The surface this nanobody covers on its target, a cyanovirin-N-like protein from Dothideomycetes, is made of exposed strands, a short helix and loops bearing acidic side chains. All structures and binding effects here are predicted by computation, and none is measured.

The target sequence is: MSFSKSSHTIALSSDSFLSAKCRTCGGEWQDSSVRLNDFLGNEDGAFQLGDRDFSLTAKDAAIEQTEDCCVLKACLRKRDGSWQEASVELDAFISNQDGELCL

The binder starts as: QVQLQESGGGLVEAGGSLRLSCLGSGLTFDNYDMGWFRQAPGKEREFVASINMRTGRINYADSVKGRFTISRDNAKNTVYLQMSSLKPEDTAVYYCAGLWNTGIFVWGQGTQVTVSS

Backbone model:
């Protein structure tokens, strides 16, 4: 189940920490966070899975919620020094497991 | 629309090899990433390997470095995972994944790999 449909107060801090209040199986709300820099990198202006530290070469990183998902957006620096708008649907690979955000 | 189709899973003895394939369809070739994740029974899904289809940049999880090789064939829009020196702990459903620069993230259906001791 995608985390954004069972979580609220979703925020991005320090350009790489995703945090939320996630619903547990018991119906309680639990604070949880995951560090996106641990699994997302920047490869020539695109998010790269299994890489790290995307935020070091990013600007304007932000979370946007759409009707169906939570999207990370940023401008990522390309090898030629220009900036590329990039995004990734976080709900596709982040879930809420009994109040914890998981990959 | 974008679809990913895995093949190549099966049963293999420890120490053996398998090659997984993932065919993408409905894609134009933009800057995007393809890769493999796996999920063993009772465990969380974990990253295995990725390759940027435009640049060729490769990443591996530490648990598979030196044993698994990811590669691409852009003409066929296909990614491969060559698995060698397989261990029982490699037993899992292996999922192909694709991430496009537009933010679209697609999973394949998964293919079972079982490594017997």
């Amino acid at each position: 189940m995608s985390f954004s449909k069972s979580s609220h107060t979703i925020a991005l801090s320090s350009d790489s920490f995703l945090s939320a209040k996630c619903r547990t199986c018991g119906g309680e709300w639990q604070d949880s966070s995951v560090r996106l820099n641990d699994f997302l990198g920047n490869e020539d202006g695109a998010f790269q899975l299994g890489d790290r530290d995307f935020s070091l070469t990013a600007k304007d990183a932000a979370i946007e919620q759409t009707e169906d998902c939570c999207v990370l957006k940023a401008c990522l620096r390309k090898r030629d020094g220009s900036w590329q708008e990039a995004s990734v649907e976080l709900d596709a690979f982040i879930s809420n497991q009994d109040g914890e955000l998981c990959l | 629309q974008v679809q990913l189709q895995e093949s190549g899973g099966g049963l293999v003895e420890a120490g053996g090899s398998l090659r997984l394939s993932c065919l993408g369809s409905g894609l134009t070739f933009d800057n995007y990433d393809m890769g493999w994740f796996r999920q063993a029974p009772g465990k969380e899904r974990e990253f295995v390997a990725s390759i940027n289809m435009r640049t060729g940049r490769i990443n591996y999880a530490d648990s598979v470095k030196g044993r698994f090789t990811i590669s691409r064939d852009n003409a066929k829009n296909t990614v491969y995972l060559q698995m060698s020196s397989l261990k029982p702990e490699d037993t899992a459903v292996y999922y192909c994944a694709g991430l496009w620069n537009t933010g679209i993230f697609v999973w394949g259906q998964g293919t079972q790999v079982t490594v017997s001791s």

Numbering runs sequentially along each chain, without an antibody scheme. Every mutation is in the binder, and each mutant is compared with the parent sequence, the best design so far.

Suppose we can afford only mutants predicted to bind better. Does R57D with G103K qualify? R57 forms salt bridges with target E43 and D51, while the backbone of G103, in CDR3, hydrogen-bonds to target S87 and E89. It doesn't: predicted binding falls sharply, and no reliable pose emerges. Aspartate probably repels the acids that arginine attracted, and lysine may crowd the backbone pairing.

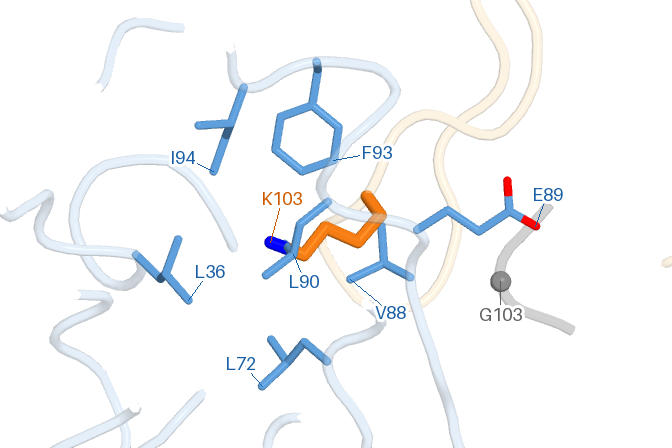
G103K overlaid on the parent's pose near target V88, E89 and F93, with the old side chain gray, the new one orange and target residues blue. These views use one predicted model apiece and draw its polar contacts as dashes; only those that persist from model to model count as bonds in the text.

Is G103R with F105M an improvement, given that G103 lies along the target's strand and F105 rests on target L49, A92 and F93? No, the prediction is a long step backward, with no convincing placement. Arginine may not fit where glycine did, though methionine could share the blame.

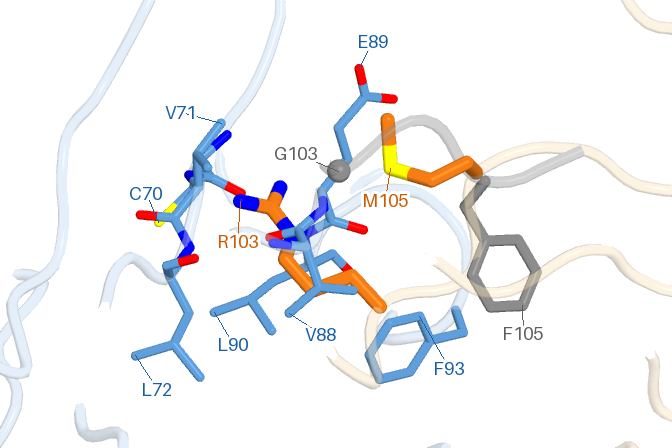
F105M and G103R on the parent's pose, near target V88, E89 and F93.

Is binding gained or reduced with R54N and G103V, which replace a salt bridge to target D44 and that same glycine? Greatly reduced, in a prediction too uncertain to show contacts. Asparagine has no charge to offer, and branched valine may push the paired backbones apart.

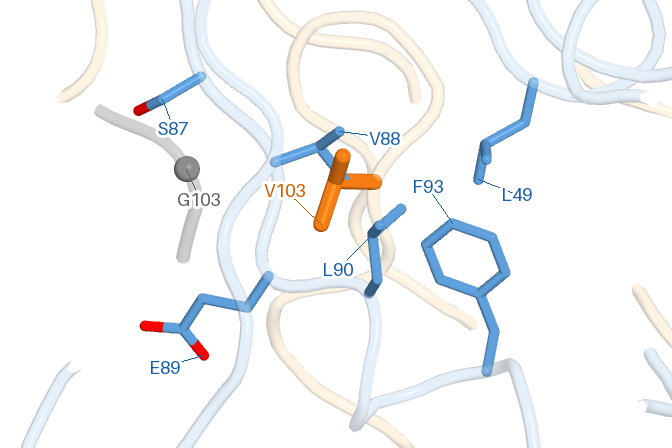
G103V on the parent's pose, near target S87, V88 and E89.

How should S50D with T102V rank? S50 hydrogen-bonds to target Q48 and the L49 backbone, and T102 uses its own backbone to bond to target S87. It is predicted far below the parent sequence, without a trustworthy pose. Burying a charge beside leucine could be costly, but valine's part cannot be separated out.

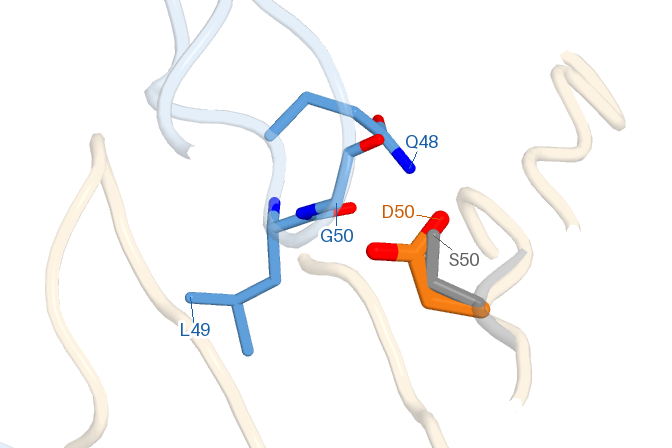
S50D on the parent's pose, beside target Q48, L49 and G50.

Does W100N with G103L earn a place in our budget? W100 only grazes target S87, whereas G103 bonds to that strand. It doesn't; computed binding drops steeply and the placement is unresolved. Crowding at binder position 103 is again plausible, although tryptophan might also support the loop.

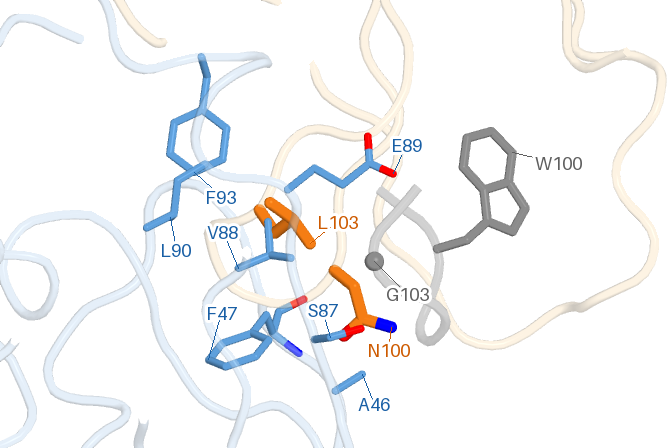
G103L and W100N on the parent's pose, near target F47, S87 and E89.

Is D33Q with N101D an improvement? D33, in CDR1, touches target Q48 and L49 and hydrogen-bonds to both, while N101 brushes target G45, A46, Q84, A86 and S87. Yes, a predicted improvement, and this becomes the parent sequence. Q33 bonds to the backbones of target F47 and L49, binder R57 and N59 pick up contacts with target Q48, and D101 merely skims target S87. Glutamine's longer reach and ability to donate hydrogen bonds may explain the gain, though the mutations arrive together.

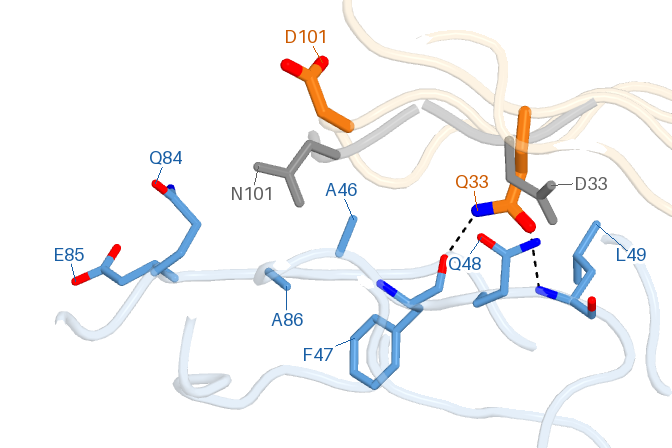
D33Q and N101D with target F47, Q48, L49 and A86.

Is binding gained or reduced with I51V and R54F? I51 hardly meets target Q48, but R54 holds target D44 by a salt bridge and a backbone hydrogen bond. Neither: predicted binding is about unchanged, and the parent sequence stays. Neither new residue keeps a steady contact, binder N59 loses its bond to target Q48, and binder R45 gains contact with target L103. The salt bridge seems dispensable here, unless other changes offset its loss.

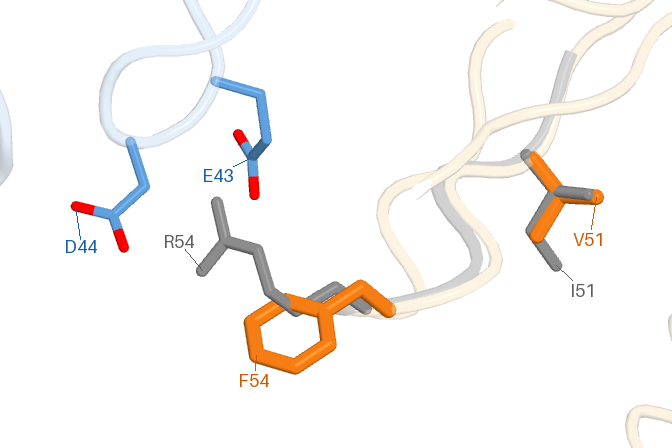
R54F and I51V with target E43 and D44.

Where should R54F with G103A rank, when R54 grips target D44 and G103 now pairs with the backbone of target E89? Far below the parent sequence in the prediction, with no dependable pose. Since R54F was just tolerated alongside I51V, suspicion falls on alanine: even a methyl group may be too much here.

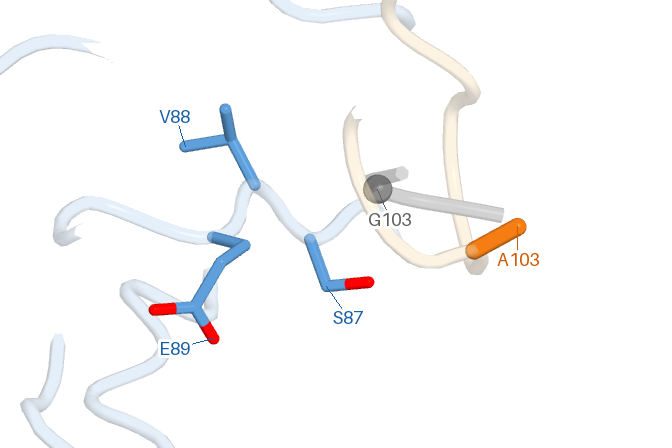
G103A beside target S87, V88 and E89.

Does N59S with D101G qualify for our budget? N59 bonds to target Q48 and lies against G50 and D51 there, while D101 scarcely touches target S87. It doesn't; predicted binding goes down heavily. S59 retains only target G50, G101 makes no lasting contact, and binder R54 and L99 lose packing against target D44 and L49 respectively. Serine is probably too short to replace the amide, and glycine may loosen CDR3.

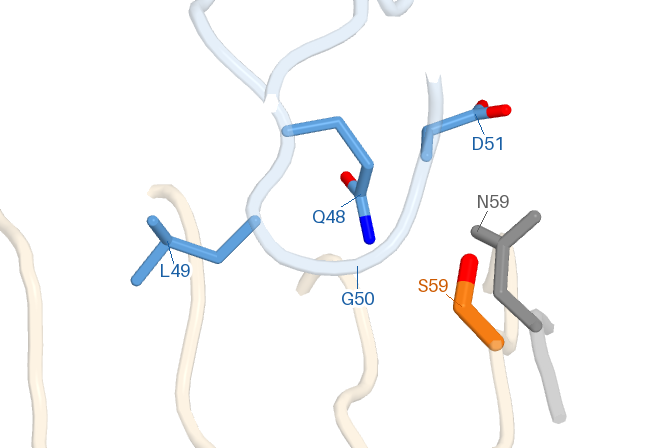
N59S with target Q48, G50 and D51.

Does I104A with F105M improve on the parent sequence? I104 just brushes target E89, and F105 covers target L49, A92 and F93. Yes, it is predicted to, and both mutations carry forward. A104 still brushes E89 and M105 keeps only A92, but the binder's framework gains contacts: E44 with target Q97, F47 with target F39, and W107 with target A92. Smaller side chains may let the framework settle closer. Methionine's acceptability here also points to G103R as the earlier problem.

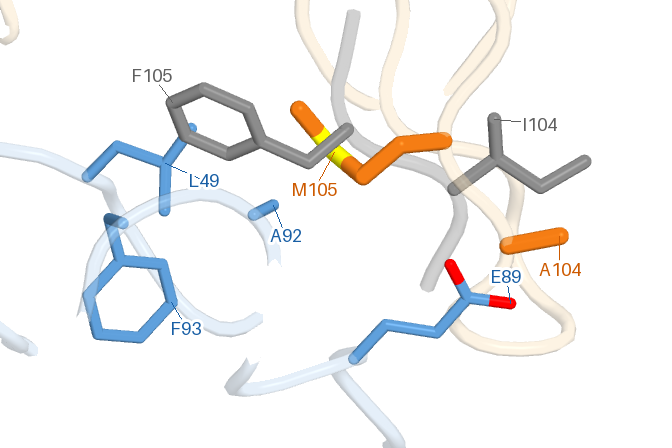
F105M and I104A with target L49, E89, A92 and F93.

Is binding gained or reduced with R54Y and T55R? R54 pairs with target D44, and T55 both hydrogen-bonds to and nestles against target E43. The prediction is a large reduction, with no credible pose. An aromatic residue was tolerated at 54 before, so the likelier cause is arginine, too bulky for threonine's place despite its attractive charge.

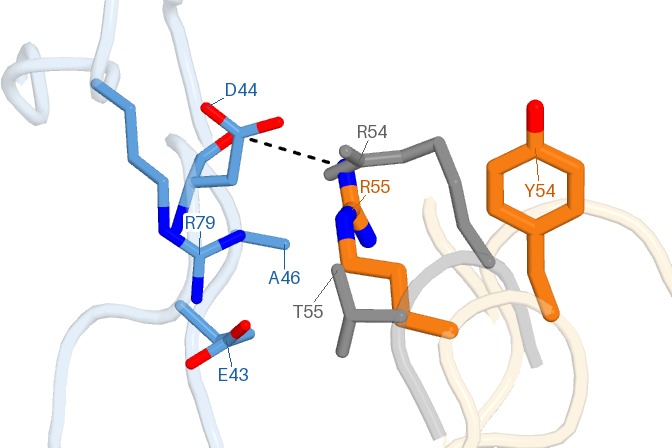
T55R and R54Y near target E43, D44 and R79.

How should we rank Q33N with R54V, which alters the binder's links to the target's F47 and L49 backbones and to its D44? Below the parent sequence, by prediction. N33 still packs against target Q48 and L49 but trades both backbone bonds for one to Q48. V54 has no steady partner, and binder S50 gains packing on target L49. The shorter amide probably cannot span both backbone sites, though valine may contribute to the loss.

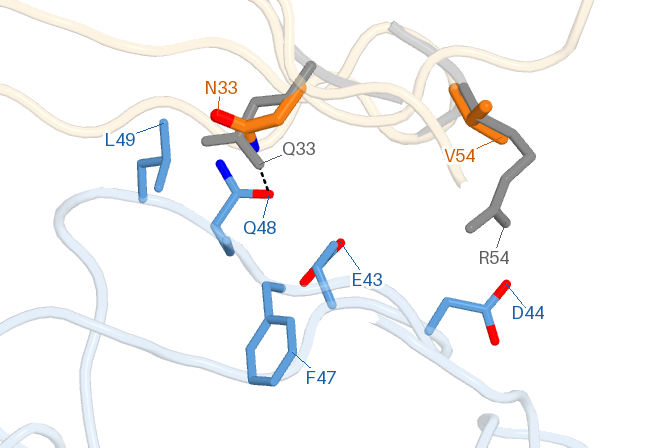
Q33N and R54V with target D44, F47, Q48 and L49.

Would our budget admit T55G with L99I? T55 bonds to target E43, and L99 sits against target V88. It wouldn't; modelled binding falls a long way, leaving no reliable pose. Glycine removes the hydroxyl, while isoleucine branches nearer the backbone and may fit poorly, so either could be responsible.

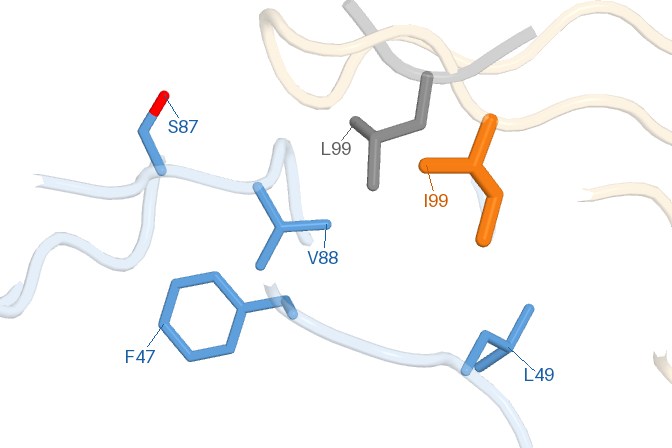
L99I among target F47, L49, S87 and V88.

Is R54N with T55H an improvement, replacing the residues that hold target D44 and E43? No, it is a large predicted step backward. N54 has no stable contact, and H55 touches E43 without the hydrogen bond. Releasing both acids at once may be more than CDR2 can bear.

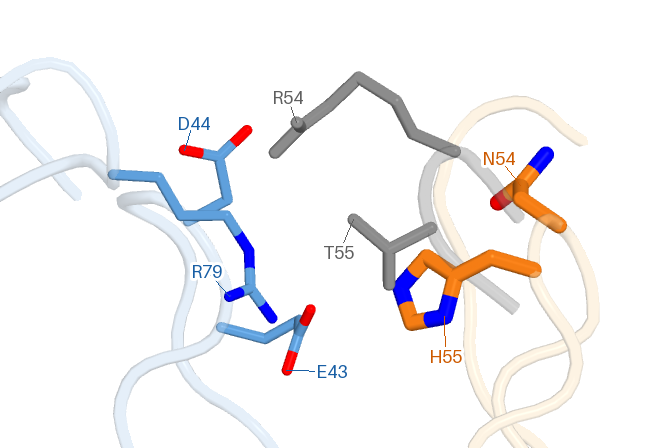
T55H and R54N near target E43, D44 and R79.

Is binding gained or reduced with F29G and D101N? F29 has no steady target contact, and D101 only skims target S87. Gained, in the prediction, giving a new parent sequence. The restored N101 bonds to the backbones of target G45 and S87 and packs against target A46 and A86. G29 still has no partner, but nearby binder N31 now bonds to the backbones of target E43 and D44. Binder S50 gains a bond to target Q48, while W107 loses its packing on target A92. The neutral amide may suit backbone partners better, and glycine may let CDR1 shift, but neither is tested alone.

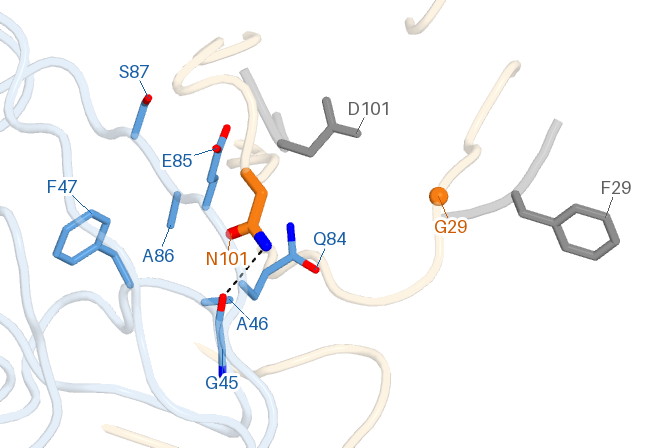
D101N and F29G with target G45, A46, A86 and S87.

How should T55I with T102G rank, when T55 bonds to target E43 and T102 now barely reaches target S87? Far below the parent sequence, according to a prediction that settles on no clear pose. Isoleucine cannot supply threonine's hydrogen bond, and glycine may make CDR3 too flexible.

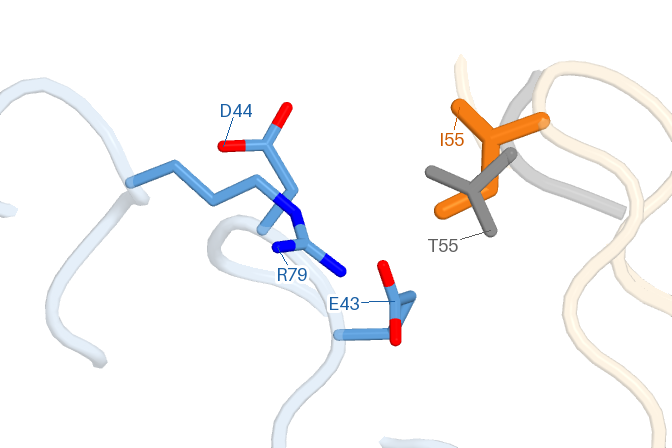
T55I near target E43, D44 and R79.

The best design therefore carries F29G, D33Q, I104A and F105M, with N101 back as it began. It is predicted to bind far better than the start, with a confidently modelled interface.

Its sequence is: QVQLQESGGGLVEAGGSLRLSCLGSGLTGDNYQMGWFRQAPGKEREFVASINMRTGRINYADSVKGRFTISRDNAKNTVYLQMSSLKPEDTAVYYCAGLWNTGAMVWGQGTQVTVSS

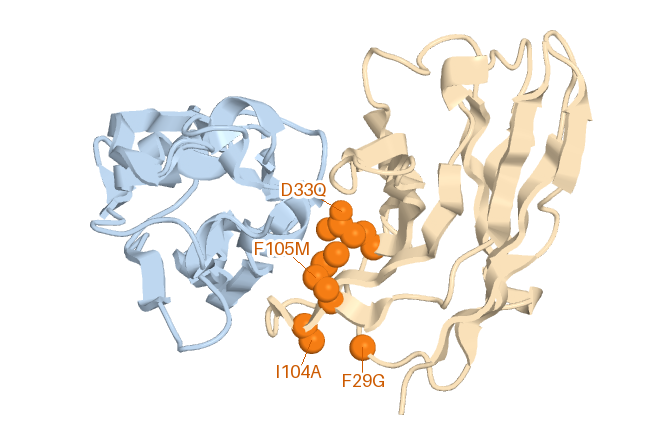
The final complex, with the target pale blue, the binder pale orange and side chains that differ from the start as orange spheres.

What, then, does this target want? The predictions favor neutral polar side chains around its F47 to L49 strand: the binder's Q33 for the backbone, and S50, N52 and N59 for target Q48. They favor binder T55 and R57 against the acidic E43 and D51, with the salt bridge from binder R54 seemingly more negotiable. Target L49, V88 and A92 take hydrophobic cover from binder F37, F47, L99 and M105, while binder N101 and G103 pair with the backbone of target S87.

The predictions argue against any side chain at binder position 103, replacing T55, shortening Q33 or N59, and placing acids at 50 or 57. Because every mutant changes two residues, each of these preferences remains an inference.